Q: The target is a YlxR family protein from Rothia: MRTCVGCRATEPAQVLTRVALQTVEGSTPAAVFDEQRTLGGRGAWIHPGKDCLDKALKKGAFNRAFRTRVTTDQLVIKT

The starting binder is a nanobody, numbered sequentially along its chain: QLQLVETGGGLVKPGGSLRLSCVVSGFTSSSSYMAWVRQAPGKELEWVSSIFIDAGYTRYEDSVKGRFTISTDNAKNTLYLQMSSLKPEDTAVYYCARLDPSDDDDDGHKRHWGQGTQVTVSS

A model of the two together, with the target as the first chain:
Amino acid sequence: MRTCVGCRATEPAQVLTRVALQTVEGSTPAAVFDEQRTLGGRGAWIHPGKDCLDKALKKGAFNRAFRTRVTTDQLVIKT
Amino acid sequence: QLQLVETGGGLVKPGGSLRLSCVVSGFTSSSSYMAWVRQAPGKELEWVSSIFIDAGYTRYEDSVKGRFTISTDNAKNTLYLQMSSLKPEDTAVYYCARLDPSDDDDDGHKRHWGQGTQVTVSS
């Protein structure tokens, strides 16, 4: 079971999508979708829809989840 | 008030098929998430399948993959679960669930449930 950082509902992990940090030396880490779960480190979990992504972005949920400032411009829902 | 009503349950022999329906009525907002959940006798609730309408994703619990198909109609007023190759282990009350955005930007979505429909798979 994992908790969505957008809506805070608890779901089986297979319902949610993992978000992980992609780091670049000397730069603010970027939060990216990690569908194949190949990236290490701390993960955040979210429903893969605009409702939860928008809510998480509005309230800074990724900065809180990763305990650091992160960029989120790569978190885009494909339609 | 938003209401969810499940139909289509019944008694079926192993290997059989059923299609469950969940009709959504009342005031609705746009929502990206609907699900089927079941409860077998003496068991806790078990997630079965979800659909994320705006993303076009469907998800399935491992034991139902390849046997069950979740879908919605064109107007998205009805959620379906097509069940095939049914097994005695699929015997449960099946509930429809919908997760709507909170109007207040508080934590959590409003989760709405139907009354459930009984599915019994027995020889």

What is the site like?

A: It includes target Cys7 and the strand from Arg8 to Glu11, helical Val15, a loop from His47 to Gly49, and a helical stretch bearing Asp51, Cys52 and several lysines. All structures and binding outcomes here are computed, not measured.

Q: What happens with binder Ser30 to Met in CDR1 and His109 to Trp in CDR3?

A: The model cannot place the starting binder reliably, so the old contacts are unknown. Predicted affinity is lower, and the variant's placement is also uncertain.

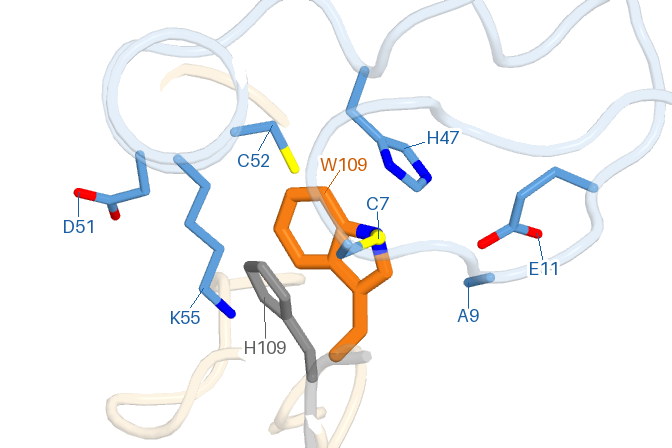
His109 to Trp, with the old side chain gray, the new one orange, and target residues including Cys7, Ala9 and His47 blue. Only one of the repeated predictions is pictured each time, with dashes for its possible hydrogen bonds; the description keeps to bonds found in a majority of the models.

Q: And Arg59 to Tyr, in CDR2?

A: This variant is less likely to bind, by the model. It removes a positive charge, but no dependable structure shows whether that matters.

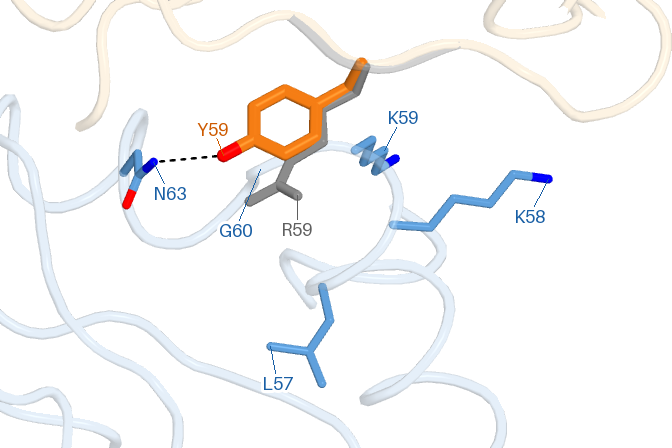
Arg59 to Tyr near target Lys58 and Lys59, with the old binder overlaid on the new pose.

Q: What about Phe52 to Asn in CDR2 with His109 to Tyr?

A: Predicted affinity falls below the start's. Contacts remain uncertain, and the two effects cannot be separated.

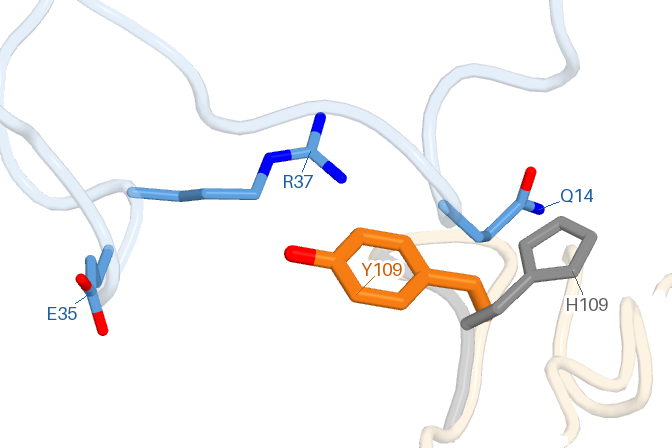
His109 to Tyr near target Gln14, Glu35 and Arg37, with the old binder overlaid on the new pose.

Q: Asp107 to Gly, in CDR3?

A: The model finds binding less likely. Glycine removes a charge and may loosen the loop, though no reliable pose supports either explanation.

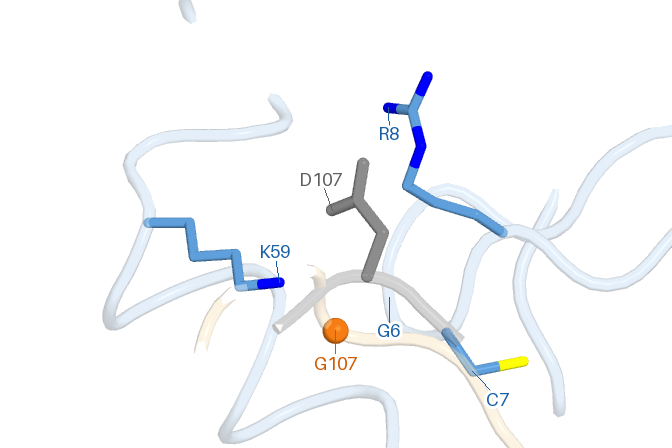
Asp107 to Gly near target Cys7, Arg8 and Lys59.

Q: How does His109 to Glu fare alone?

A: Predicted affinity is lower, again without interpretable contacts. The start remains the working design.

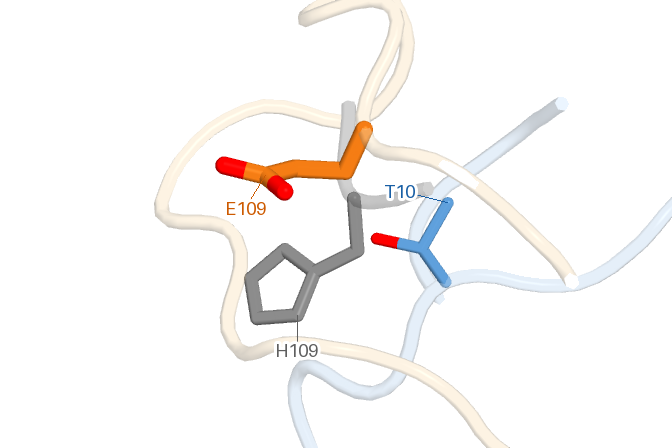
His109 to Glu near target Thr10, with the old binder overlaid on the new pose.

Q: And Leu99 to Asn, in CDR3?

A: The leucine's contacts are unknown. Predicted affinity is higher, and this becomes the working design. The binder now has a defined pose, with Asn99 grazing target Glu11 and His47, though such light contact hardly explains the gain.

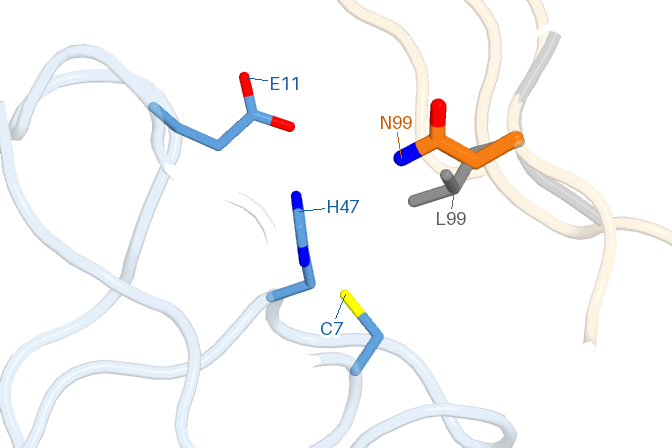
Leu99 to Asn near target Cys7, Glu11 and His47.

Q: What about Ser32 to Asn with Tyr33 to Phe, in CDR1?

A: Ser32 brushes target Asp51, and Tyr33 rests against target Val15 and His47. The variant is less likely to bind, by the model, and its placement becomes uncertain. The tyrosine hydroxyl may matter, but either substitution could be responsible.

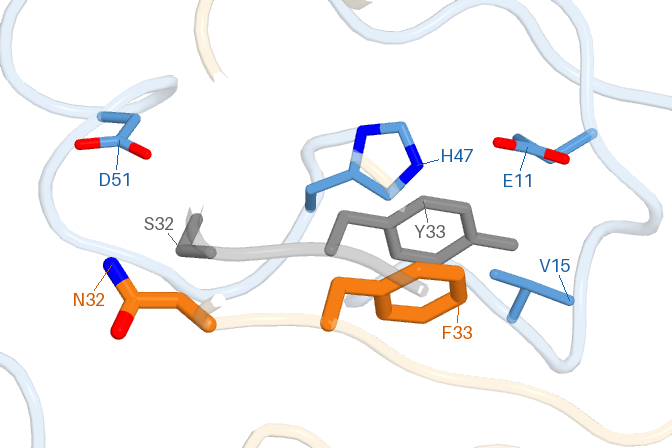
Tyr33 to Phe and Ser32 to Asn near target Val15, His47 and Asp51.

Q: Asp106 to Ile, in CDR3?

A: Asp106 only just reaches target Lys59. Predicted affinity rises, so Ile106 is kept. It makes no consistent target contact in this variant, leaving the improvement unexplained.

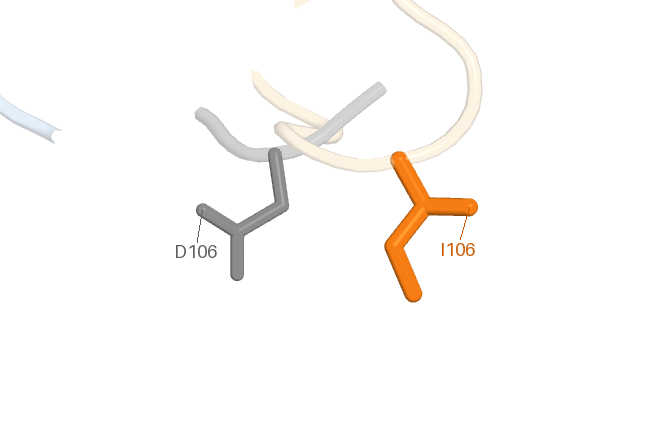
Asp106 to Ile, with the old binder overlaid on the new pose and no target residue close enough to draw.

Q: What of Phe52 to Asn with Gly108 to Arg in CDR3?

A: Phe52 lies against target His47 and Pro48, while the Gly108 backbone hydrogen-bonds to target Lys55. Binding is far less likely, by the model, and no reliable pose remains. Losing the aromatic surface or crowding the glycine's position could each account for that.

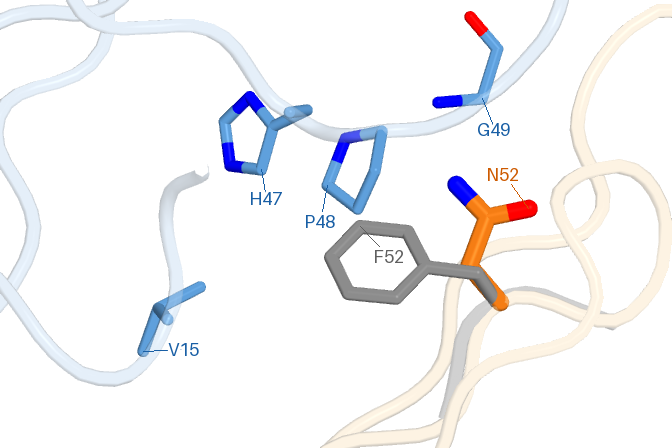
Phe52 to Asn near target Val15, His47 and Pro48, with the variant overlaid on the earlier pose.

Q: And Ala55 to Gly, in CDR2?

A: Ala55 lightly contacts target Pro48, Ile77 and Lys78. Predicted affinity drops. Glycine grazes only Lys78, and binder Tyr57 stops packing there. Binder Arg59 trades hydrogen bonds to the backbone of target Val15 and Leu16 for packing against Val15. The methyl group may help seat CDR2.

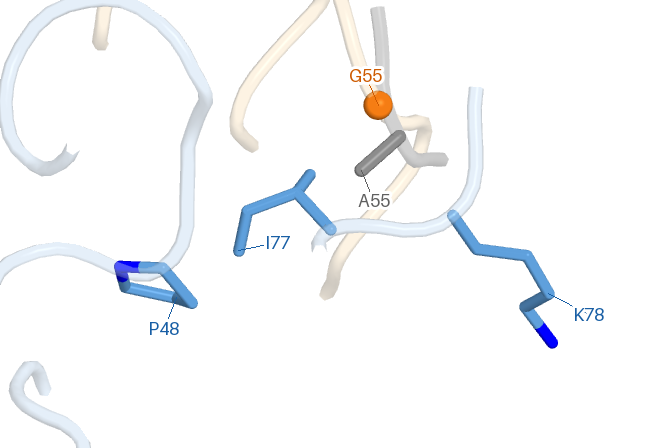
Ala55 to Gly near target Pro48, Ile77 and Lys78.

Q: How about Tyr57 to Lys in CDR2 with Ser102 to Thr in CDR3?

A: Tyr57 sits against target Pro48 and Lys78, hydrogen-bonding to the latter's backbone, and Ser102 skims target Lys55. The model rates the variant more likely to bind, and both substitutions join the working design.

Lys57 keeps the Pro48 contact and forms a salt bridge with target Glu35, while Thr102 hydrogen-bonds to target Lys55. Binder Pro101 gains packing against target Asp51, although binder Arg59 loses its bonds to the target backbone and Tyr33 its packing against target His47. The new polar pairings plausibly outweigh those losses, but neither is isolated.

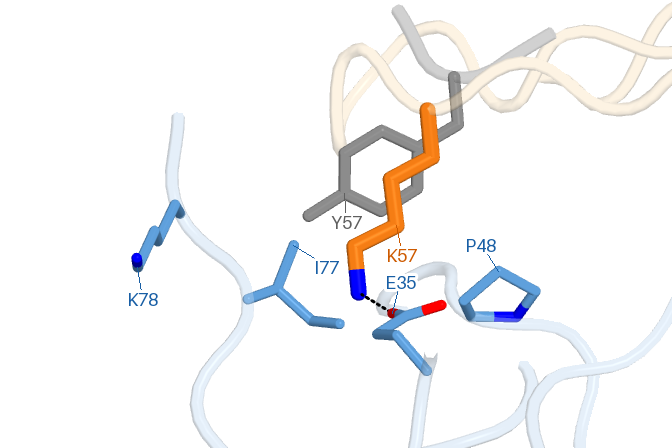
Tyr57 to Lys near target Glu35, Pro48 and Lys78.

Q: Asp103 to Tyr with Gly108 to Phe, both in CDR3?

A: Both old residues hydrogen-bond through their backbones, Asp103 to target Lys55 and Gly108 now to the backbone of target Cys7. Predicted affinity is far lower. Tyr103 finds no stable partner, and Phe108 merely brushes Cys7 and Lys55. Binder Thr102 loses its hydrogen bond and Asp104 its salt bridge to target Lys58, although binder Arg111 gains one to target Glu11. The added bulk probably displaces the loop.

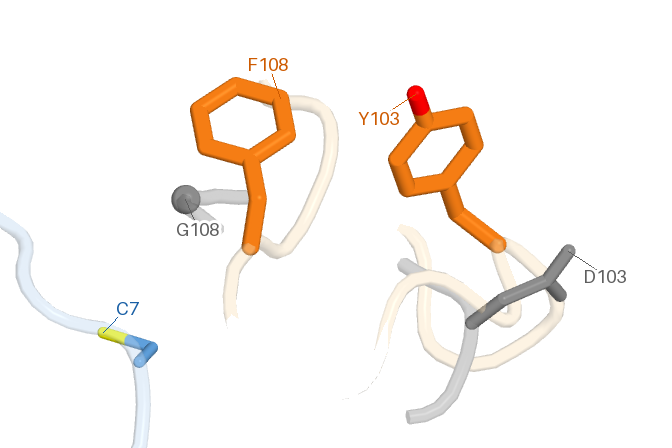
Gly108 to Phe and Asp103 to Tyr, with target Cys7.

Q: What about Asn99 back to Leu, with Pro101 to Phe in CDR3?

A: Asn99 grazes target Glu11, and Pro101 leans on target Asp51. This variant is far more likely to bind, by the model, and becomes the working design.

Leu99 packs against target Ala9, and Phe101 spans target Cys7, Asp51, Cys52 and Lys55. Binder Tyr33 moves from target Val15 to His47 and Gly49, and hydrogen-bonds to the Cys52 backbone. Broader nonpolar packing is a likely reason. Since asparagine earlier outperformed leucine, either Phe101 drives the gain or the preference at 99 depends on its surroundings.

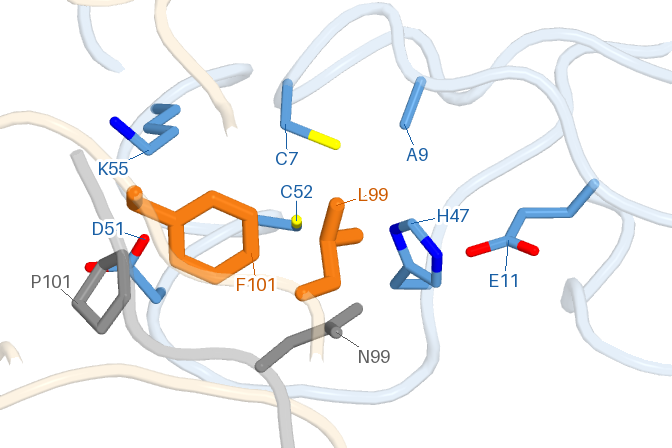
Pro101 to Phe and Asn99 to Leu near target Cys7, Ala9, Asp51, Cys52 and Lys55.

Q: And Tyr33 to Glu with Ser50 to Gly in CDR2?

A: Tyr33 covers target His47, Gly49 and Cys52, while Ser50 scarcely reaches target Val15. Predicted affinity falls sharply, and the model can no longer place the binder with confidence. Glutamate probably cannot replace the ring's packing, though Gly50 may contribute.

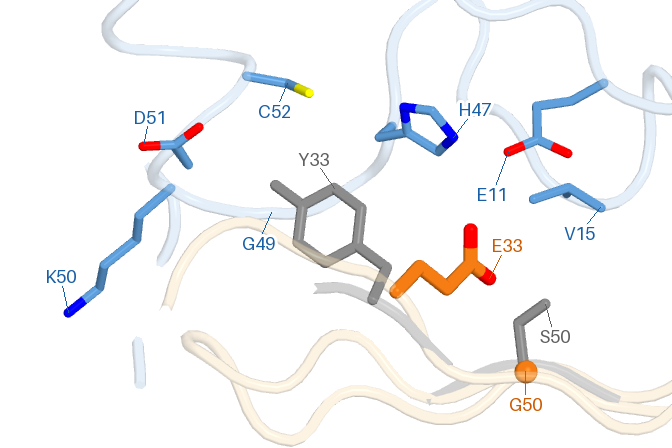
Tyr33 to Glu and Ser50 to Gly near target Val15, His47 and Cys52, with the variant overlaid on the earlier pose.

Q: Phe101 to Tyr with Ile106 to Val?

A: Phe101 lies between target Cys7 and the helix. Ile106 now packs along target Lys55, Lys58 and Lys59, with a backbone hydrogen bond to Lys55. The model makes the variant less likely to bind. Tyr101 loses the Lys55 packing, Val106 only brushes target Arg8, and binder Tyr33 shifts from target Gly49 and Cys52 to Glu11 and Val15. The added hydroxyl may fit poorly, or valine may be too short to cover the lysines' hydrocarbon stems.

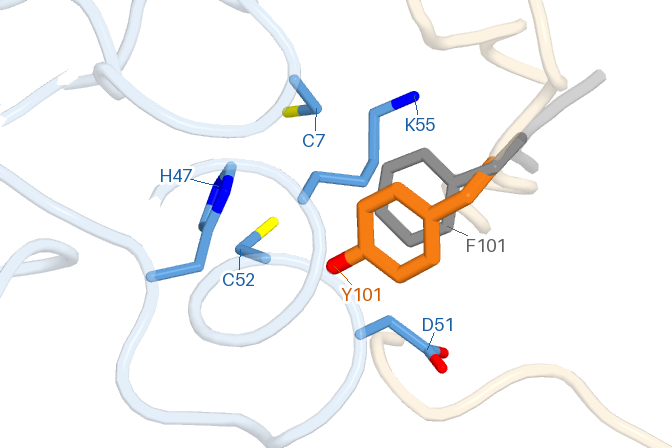
Phe101 to Tyr near target Cys7, Asp51, Cys52 and Lys55.

Q: What does Ala55 to Leu do?

A: Ala55 sits lightly against target Pro48 through Lys50, Ile77 and Lys78. Predicted affinity is much lower. Leucine packs against Pro48 and Gly49, but binder Tyr33 again leaves target Gly49 and Cys52, and binder Arg59 approaches the like-charged target Arg37. The larger side chain seems to gain local contact by shifting the wider interface.

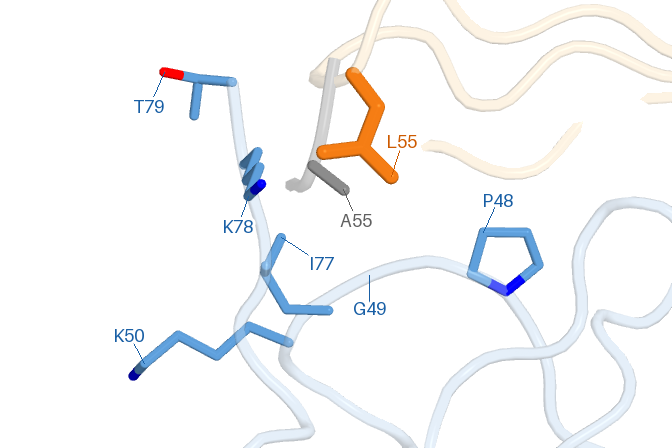
Ala55 to Leu near target Pro48, Gly49, Lys50 and Lys78.

Q: And Arg111 to Asn, in CDR3?

A: Arg111 forms a salt bridge with target Glu11. By the model, the variant is far less likely to bind. The short, neutral asparagine has no lasting target contact, and binder Ile106 loses its packing against target Lys55 and Lys59. New packing by binder Ala55 and His109 does not compensate, suggesting that the charge pair anchors CDR3.

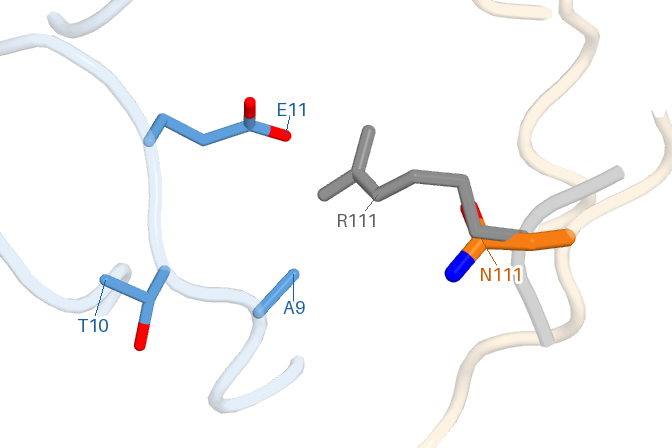
Arg111 to Asn near target Ala9, Thr10 and Glu11.

Q: Which design comes out best overall?

A: The one carrying Tyr57 to Lys, Pro101 to Phe, Ser102 to Thr and Asp106 to Ile, with Leu99 restored. Its modelled interface is confident, and its predicted affinity is far higher than the start's. Its sequence is: QLQLVETGGGLVKPGGSLRLSCVVSGFTSSSSYMAWVRQAPGKELEWVSSIFIDAGKTRYEDSVKGRFTISTDNAKNTLYLQMSSLKPEDTAVYYCARLDFTDDDIDGHKRHWGQGTQVTVSS

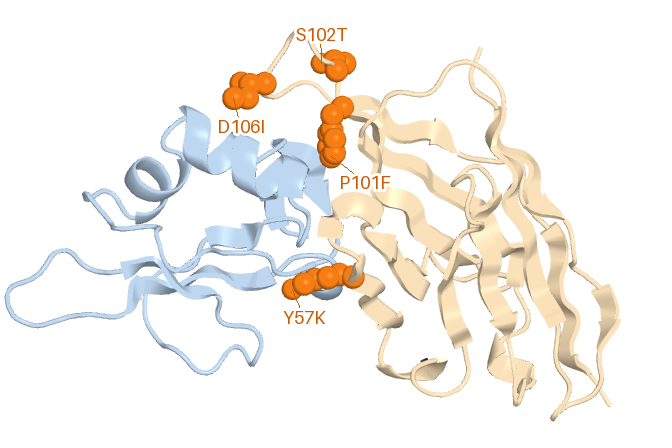
The whole complex, with the target pale blue, the binder pale orange and side chains that differ from the start as orange spheres.

Q: What does this target want from a binder?

A: The predictions favor an aromatic center: binder Tyr33 and Phe52 against the target's His47 loop, and Phe101 between target Cys7 and the helix. Aliphatic side chains extend it, with Leu99 on target Ala9 and Ile106 along the target's lysines. Much of that evidence comes from paired substitutions.

Around the center, they favor complementary charges: binder Arg111 for target Glu11, binder Lys57 and Arg59 for target Glu35, and binder Asp107 for target Lys59. At binder position 55, alanine does better than either glycine or leucine. The predictions argue against removing the central rings or the charge at 111 and, less certainly, against bulky replacements for binder Gly108.